Varying a nanobody against a YpoC-like protein

The surface this nanobody covers on its target, a YpoC-like domain-containing protein from Paenisporosarcina, is mostly helical. It presents a stretch of aromatic and aliphatic side chains, along with an aspartate and a polar loop that carries an arginine.

The target sequence: MIRFDAKHAHKEHLSGILSQWSTLKEMIQDAFKLKNKGVHEQMLLGIKLYEDLLVQVSESTSFKPDEIQDYEIIPLNGKERYIFIITNSNRYVASSQLNELFDETIKKIARLRIKSN

The starting nanobody: EVQLLESGGGEVQPGGSLRLSCAASGFTGDILFMSWYRQAPGKQREWVSTIINGRYTFYAESVKGRFTISRDNAKNTLYLQMSSLRAEDTAVYYCAAREIDEDGPTPVDIDDPDYWGQGTLVTVKP

The two are predicted to dock like this:
């Protein structure tokens, strides 16, 4: 179990990641609309950003994909969803799943942060 | 024509190490994922490890911490570094791969490789 670390989960610690995701999410959506060949690279950046979020709020120093189900903060069925996203990163449905994973994780962070204080 | 050729199998004492290789050739597109499977005598084939996009690695619980999957993207060669080998690791080890299919009608499942090698035998002596 990689435990949630409330000390590193306050808004000031997350603002950079969340700001980058907000911008990148919009770029990914636009890239799929325009059938831009660069969307795969943007999805890889989005996946990396999600991994950085997990590490940022957890007792972890680096991300290993095989350990994703060990993160306390991971949403329901998170491993299966993560594998689907990385396996289908060139498809629009994977971008939808990545956005859902971000949203659910952010909400869970907010809940756990309150409980820790 | 796509070919996957395994090598590196052999006999080893318990606690020993082996490195398996799988040379991939004939792909017209990029390889999405590569996997190792194994089949012991009289048993069903079981999944061992997968590397997705040459980066994201996953392992069966029975080999976690003992086996390391890696891929040399420039050579399209898959490796499995096996250490702390046990008698129950004795099996024929198969390389499998999935090509990226951007035009396919459905999303790709990680457990659905397109191509299989012929296998290489690993024997861990009792």
């Amino acid at each position: 179990m990689i435990r949630f670390d409330a000390k590193h989960a306050h808004k000031e610690h997350l603002s950079g990641i969340l700001s980058q995701w907000s911008t990148l999410k919009e770029m990914i959506q636009d890239a799929f609309k325009l059938k831009n060949k660069g969307v795969h690279e943007q999805m890889l950046l989005g996946i990396k950003l999600y991994e950085d979020l997990l590490v940022q709020v957890s007792e972890s120093t680096s991300f290993k994909p095989d350990e994703i189900q060990d993160y306390e903060i991971i949403p329901l069925n998170g491993k299966e969803r993560y594998i689907f996203i990385i396996t289908n990163s060139n498809r629009y449905v994977a971008s939808s799943q990545l956005n859902e994973l971000f949203d659910e994780t952010i909400k869970k962070i907010a809940r756990l942060r309150i409980k820790s204080n | 024509e796509v070919q996957l050729l395994e090598s590196g199998g052999g006999e080893v004492q318990p606690g020993g190490s082996l490195r398996l290789s799988c040379a991939a050739s004939g792909f017209t597109g990029d390889i999405l994922f590569m996997s190792w499977y194994r089949q012991a005598p009289g048993k069903q084939r079981e999944w061992v490890s997968t590397i997705i996009n040459g980066r994201y690695t996953f392992y069966a619980e029975s080999v976690k911490g003992r086996f390391t999957i890696s891929r040399d993207n420039a050579k399209n060669t898959l490796y499995l570094q096996m250490s702390s080998l046990r008698a129950e690791d004795t099996a024929v080890y198969y390389c499998a791969a999935r090509e990226i299919d951007e035009d396919g009608p459905t999303p790709v499942d990680i457990d659905d490789p397109d191509y299989w090698g012929q296998g290489t035998l690993v024997t861990v002596k009792p």

Residues are numbered sequentially along each chain, not by an antibody scheme. Every structure and binding outcome here is computed, and none is measured. Each round alters the running best, which at first is the starting nanobody.

1. The binder's Thr57 and Tyr59, in CDR2, make backbone hydrogen bonds with target Asp66, while its Val108, in CDR3, rests on target Thr87 and bonds to Asn88. How would binding shift with Thr57→Met, Tyr59→Lys and Val108→Thr together? It is predicted to weaken, so the starting design stays. The variant cannot be placed reliably on the target, and no single substitution can take the blame.

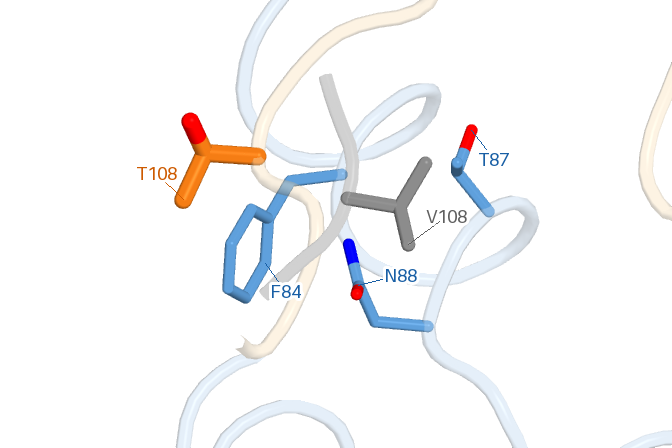
Val108→Thr, overlaid on the earlier design's pose, with the old side chain in gray, the new one in orange and target Phe84, Thr87 and Asn88 in blue. The close-ups each come from a single predicted structure, whose polar contacts are dashed; the text goes by what most predictions agree on, which may be fewer bonds.

2. The binder's Gly104, in CDR3, makes a backbone hydrogen bond to target Arg91. Which way does binding move with Gly104→Asp? Upward, in the prediction, and this becomes the running best. The backbone bond remains, and the binder's Pro105 gains one to Arg91 too. Aspartate may steady a loop that glycine leaves flexible, and its negative charge may suit the nearby arginine.

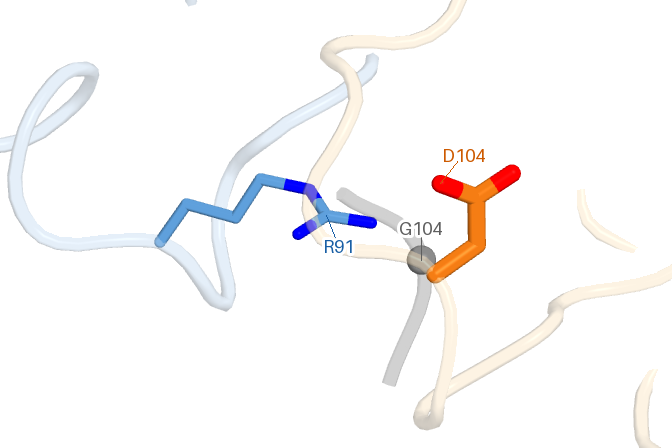
Gly104→Asp beside target Arg91.

3. In CDR1, the binder's Leu32 lies against target Thr87. Is Leu32→Thr a substitution we would regret ordering? Probably: predicted binding gets far worse, and leucine stays. No dependable bound arrangement emerges, so there are no new contacts to inspect. Threonine is shorter and more polar, and may be unable to supply leucine's nonpolar packing.

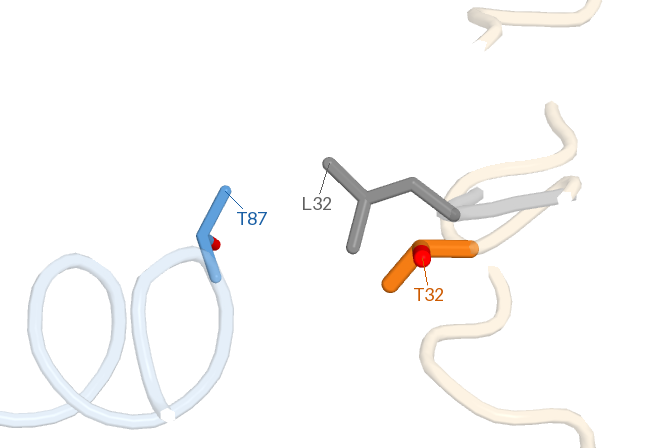
Leu32→Thr, overlaid on the earlier design's pose, with target Thr87.

4. The binder's Ile110, in CDR3, sits against target Ile83. Is binding up, down or flat after Ile110→Phe? Down, as modelled, so isoleucine is kept. Phenylalanine still meets Ile83, but the bond from binder Pro105 to target Arg91 disappears. The bulkier ring may nudge the loop out of its preferred position.

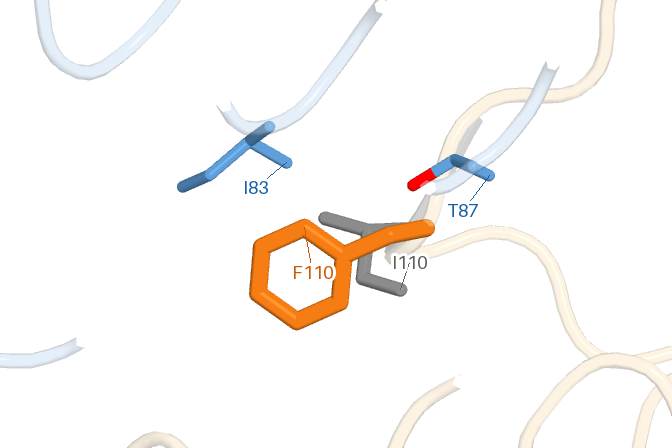
Ile110→Phe with target Ile83 and Thr87.

5. In CDR2, the binder's Asn53 hydrogen-bonds to the backbone of target Ile86. Is the Asn53→Leu version a better binder than the running best? Yes, it is predicted to be far better, and it takes over. Leucine gives up that bond and lightly brushes target His40, Leu44, Ile86 and Ser89. Elsewhere, binder Asp101 picks up a backbone bond to target Arg91, and binder Lys64 comes near the like-charged target Lys79. A hydrophobic side chain plausibly suits this partly greasy patch better than an amide, though such light contacts do not fully explain so large a gain.

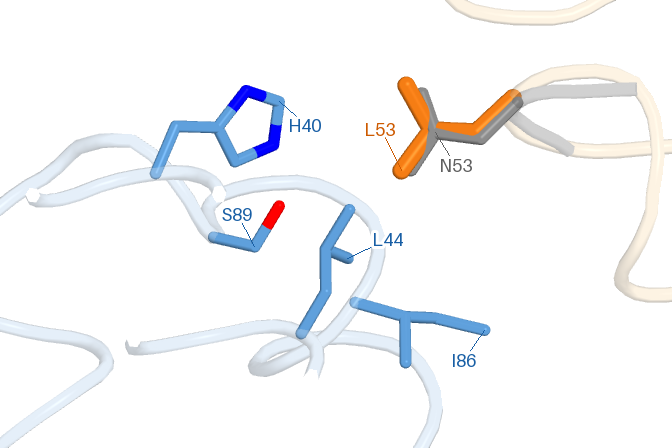
Asn53→Leu with target His40, Leu44, Ile86 and Ser89.

6. The binder's Pro107, in CDR3, leans on target Phe84. What would Pro107→Met do to binding? It would likely weaken it, and proline stays. Methionine reaches target Asn88, Arg91 and Val93 as well as Phe84, while binder Pro105 loses its bond to Arg91. Holding a long, flexible side chain in place may cost more than the extra contacts return.

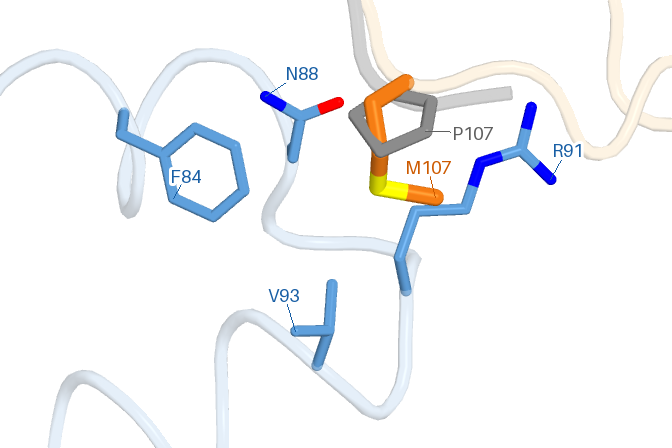
Pro107→Met with target Phe84, Asn88, Arg91 and Val93.

7. The binder's Tyr59 both presses against target Asp66 and makes a backbone hydrogen bond to it. In which direction does Tyr59→Val move binding? Neither: the prediction is about the same, and the running best stands. Valine keeps the backbone bond without the packing. Binder Lys64 loses both its salt bridge to Asp66 and its closeness to target Lys79, and binder Pro105 loses its bond to target Arg91. The tyrosine ring seems dispensable, although these changes may partly offset one another.

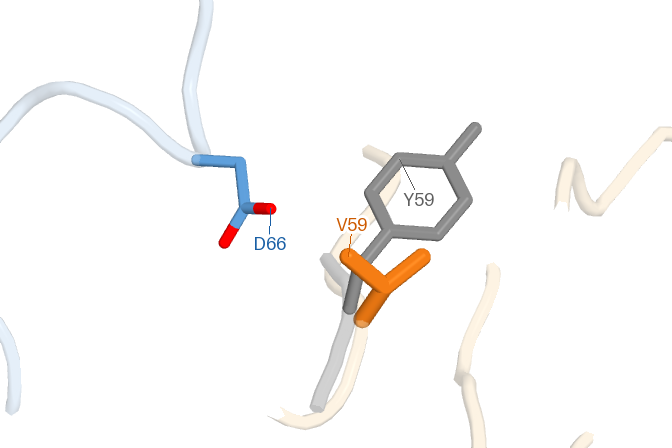
Tyr59→Val beside target Asp66.

8. The binder's Thr57 now only grazes target Pro65 and Asp66, its Pro105 has a backbone bond to target Arg91, and its Asp109, in CDR3, has no consistent partner. Would we regret ordering Thr57→Ile, Pro105→Ser and Asp109→Ser together? No, predicted binding improves, and all three are carried forward. Each new residue makes only glancing contact with the target: Ile57 with Pro65 and Asp66, Ser105 with Arg91, and Ser109 with Thr87. Binder Thr106 gains a backbone bond to Arg91, while binder Tyr59 stops packing against Asp66. CDR3 may settle more comfortably, but this round cannot say which substitution helps.

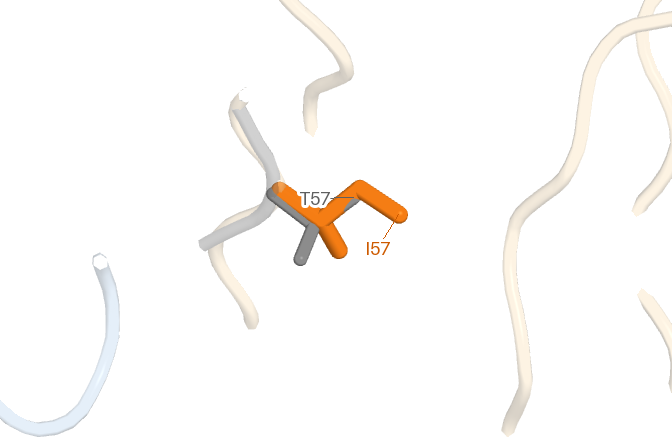
Thr57→Ile, with no target residue close enough to be drawn.

9. The binder's Thr106 holds target Arg91 through a backbone hydrogen bond. Up, down or flat after Thr106→Tyr? Flat, by the computation, so threonine remains. Tyrosine makes the same bond, which suggests that the main chain matters more here than the side chain it carries.

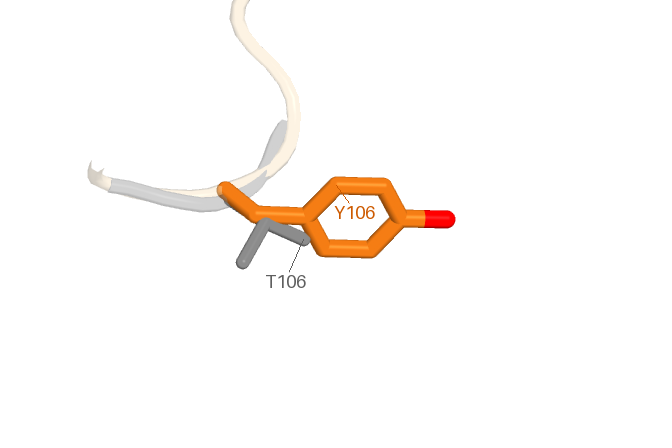
Thr106→Tyr, with no target residue near enough to be shown.

10. Next door, the binder's Ser105 just skims target Arg91. Does Ser105→Glu make a better binder than the running best? No, the two are predicted to be on par, and serine stays. Glutamate also only skims the arginine and forms no salt bridge. Simply placing an opposite charge nearby appears not to be enough.

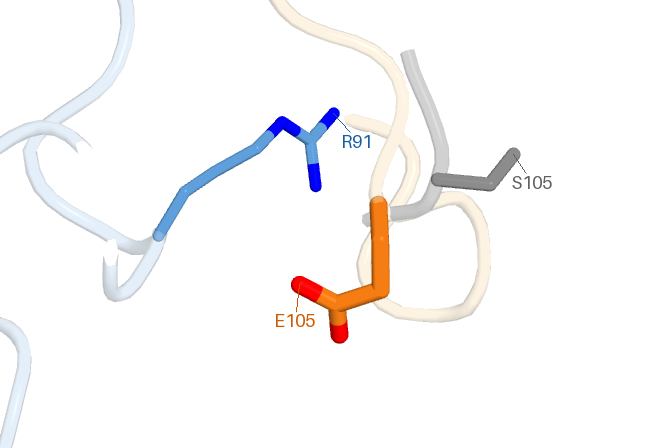
Ser105→Glu beside target Arg91.

11. The binder's Phe58, in CDR2, nestles among target Pro65, Asp66, Lys79, Tyr82, Ile83 and Ile86. How would binding respond to Phe58→Glu? It is expected to weaken sharply, so phenylalanine is kept. Glutamate trades all that packing for a salt bridge with Lys79. Binder Tyr59 and Lys64 lose their bonds to Asp66, and binder Tyr56 leaves target Ile47 and meets Ile83. New contacts, from binder Arg55 to target Glu51 and binder Ile100 to target His40, do not compensate. A charge is probably a poor replacement for a ring covering this largely hydrophobic surface.

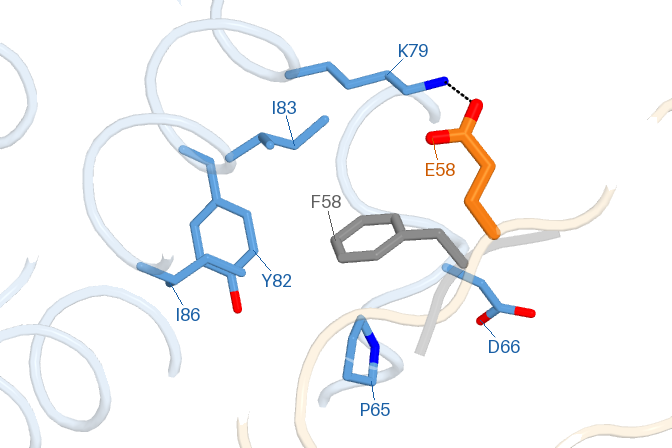
Phe58→Glu with target Pro65, Asp66, Lys79, Tyr82, Ile83 and Ile86.

12. The binder's Val108 rests on target Thr87 and makes a backbone bond to Asn88. Where does Val108→Trp take binding? Downward, in the prediction, and valine stays. Tryptophan keeps the bond but lies against target Arg91 instead, while binder Ile110 picks up contact with Thr87. The large ring probably cannot fit where valine sits.

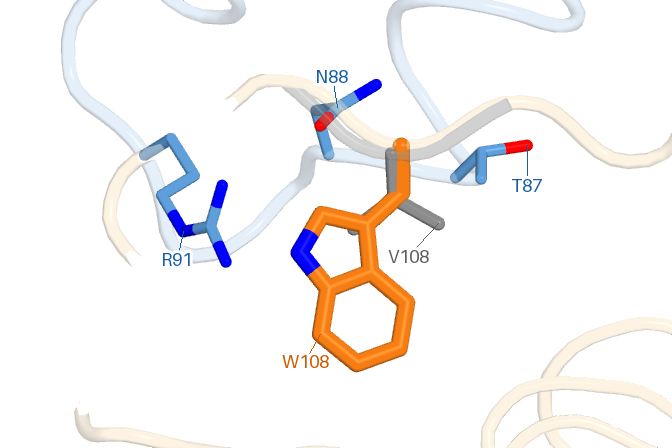
Val108→Trp with target Thr87, Asn88 and Arg91.

13. In CDR2, the binder's Tyr56 packs against target Ile47, Pro65, Tyr82 and Ile86. Would ordering Tyr56→Ser be cause for regret? Very likely: modelled binding is far worse, and tyrosine remains. Serine keeps the Pro65 contact and hydrogen-bonds to Tyr82, but loses both isoleucines. Elsewhere, binder Leu53 settles against Ile86, binder Arg55 forms a salt bridge with target Glu51, and binder Asp101 bonds to target Asn90. These gains apparently cannot replace the nonpolar surface that the ring buries.

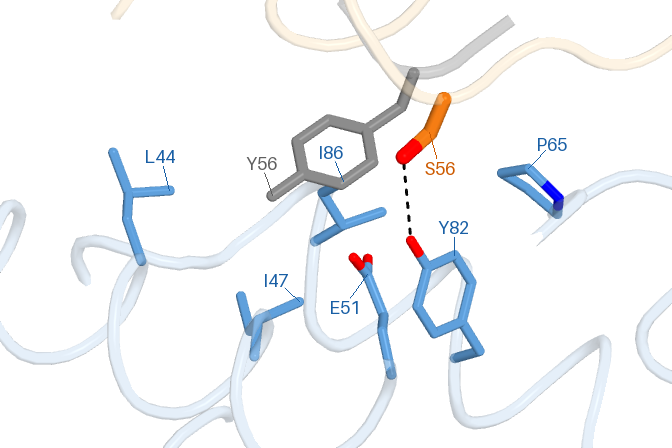
Tyr56→Ser with target Leu44, Ile47, Glu51, Pro65, Tyr82 and Ile86.

14. The binder's Pro107 still leans on target Phe84. Does binding rise, fall or hold with Pro107→Ile? It holds, as computed, and the running best is unchanged. Isoleucine meets Phe84 as proline does. Read alongside methionine in round 6, this suggests that the position takes a compact hydrophobic residue without needing proline's ring.

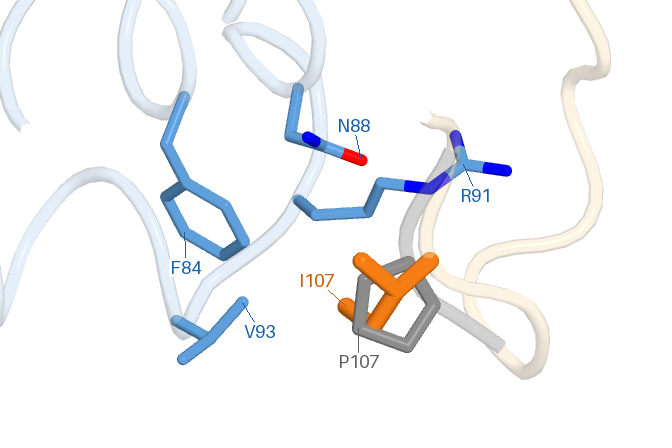
Pro107→Ile with target Phe84, Asn88, Arg91 and Val93.

15. Back at the binder's Val108, the partners are target Thr87 and Asn88. Does the Val108→Asn version beat the running best? No, it is predicted to be a poorer binder and is set aside. Asparagine keeps the bond to Asn88 and swaps the packing on Thr87 for a hydrogen bond to its backbone. Since tryptophan also loses that packing, a snug nonpolar fit seems to be what counts.

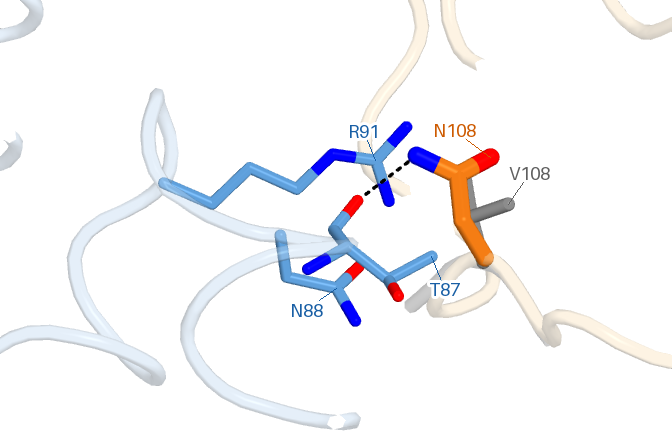
Val108→Asn with target Thr87, Asn88 and Arg91.

16. The binder's Ser109 makes only faint contact with target Thr87. How would binding shift with Ser109→Tyr? It is predicted to stay about level, so serine is retained. Tyrosine finds target Phe84 to lie against, and the contacts do not explain why that added packing brings no benefit.

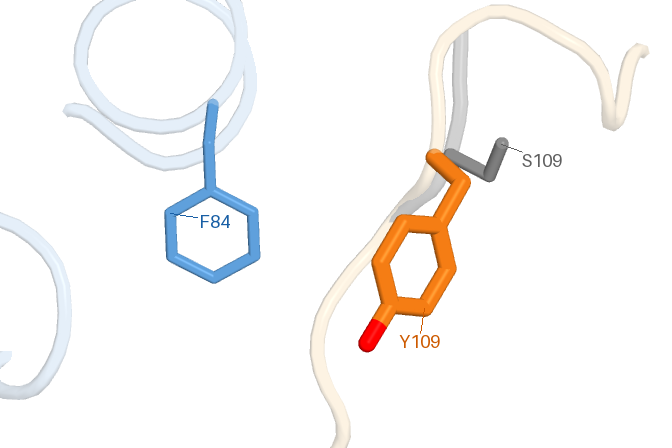
Ser109→Tyr beside target Phe84.

17. The binder's Leu53 lightly touches target His40, Leu44, Ile86 and Ser89. Which way does binding go with Leu53→Gly? Downward, according to the prediction, and leucine stays. Glycine makes no lasting contact. Binder Leu32 comes off target Thr87 and binder Phe58 off target Lys79, although binder Arg55 gains a salt bridge with target Glu51. Leucine may both fill space and support neighbouring contacts in a way that flexible glycine cannot.

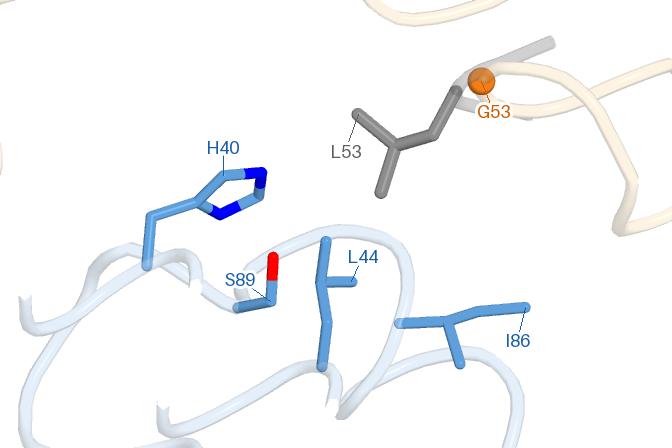
Leu53→Gly with target His40, Leu44, Ile86 and Ser89.

The best design overall is the one from round 8, which carries Asn53→Leu, Thr57→Ile, Gly104→Asp, Pro105→Ser and Asp109→Ser. It is predicted to bind far better than the start, and its interface is modelled with confidence.

Its sequence: EVQLLESGGGEVQPGGSLRLSCAASGFTGDILFMSWYRQAPGKQREWVSTIILGRYIFYAESVKGRFTISRDNAKNTLYLQMSSLRAEDTAVYYCAAREIDEDDSTPVSIDDPDYWGQGTLVTVKP

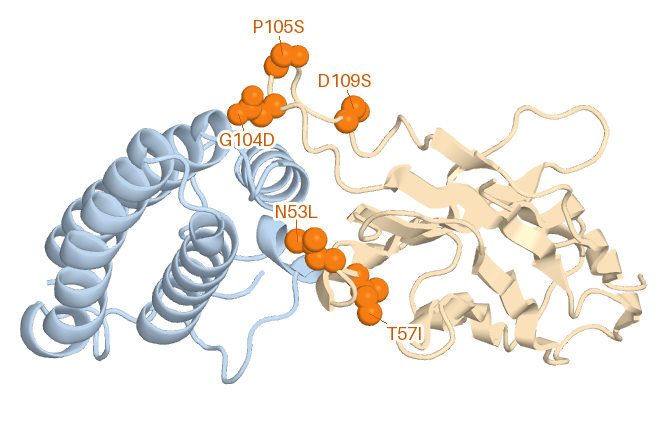
The whole final complex, with the target in pale blue, the binder in pale orange and the side chains that differ from the start as orange spheres.

So what does this target want from a binder? The predictions favor aromatic rings at binder positions 56 and 58, covering the patch around target Pro65, Tyr82 and Ile86, with binder Ile52 alongside. They favor leucine at 53 over asparagine or glycine, and leucine at 32 against target Thr87. In CDR3 they favor compact hydrophobic residues: proline or isoleucine at 107 on target Phe84, valine at 108 on target Thr87, and isoleucine at 110 on target Ile83.

Polar contacts complete the modelled interface. Binder residues 103, 104 and 106 make backbone hydrogen bonds to target Arg91, with aspartate preferred to glycine at 104. Binder Tyr59 and Lys64 engage target Asp66, though the salt bridge appears expendable. Binder positions 59, 105, 106 and 109 each tolerate a quite different side chain.

The predictions argue against trading nonpolar packing for a hydrogen bond or salt bridge at 56, 58 or 108, against a short polar residue at 32, against a long flexible one at 107, and against large rings at 108 or 110.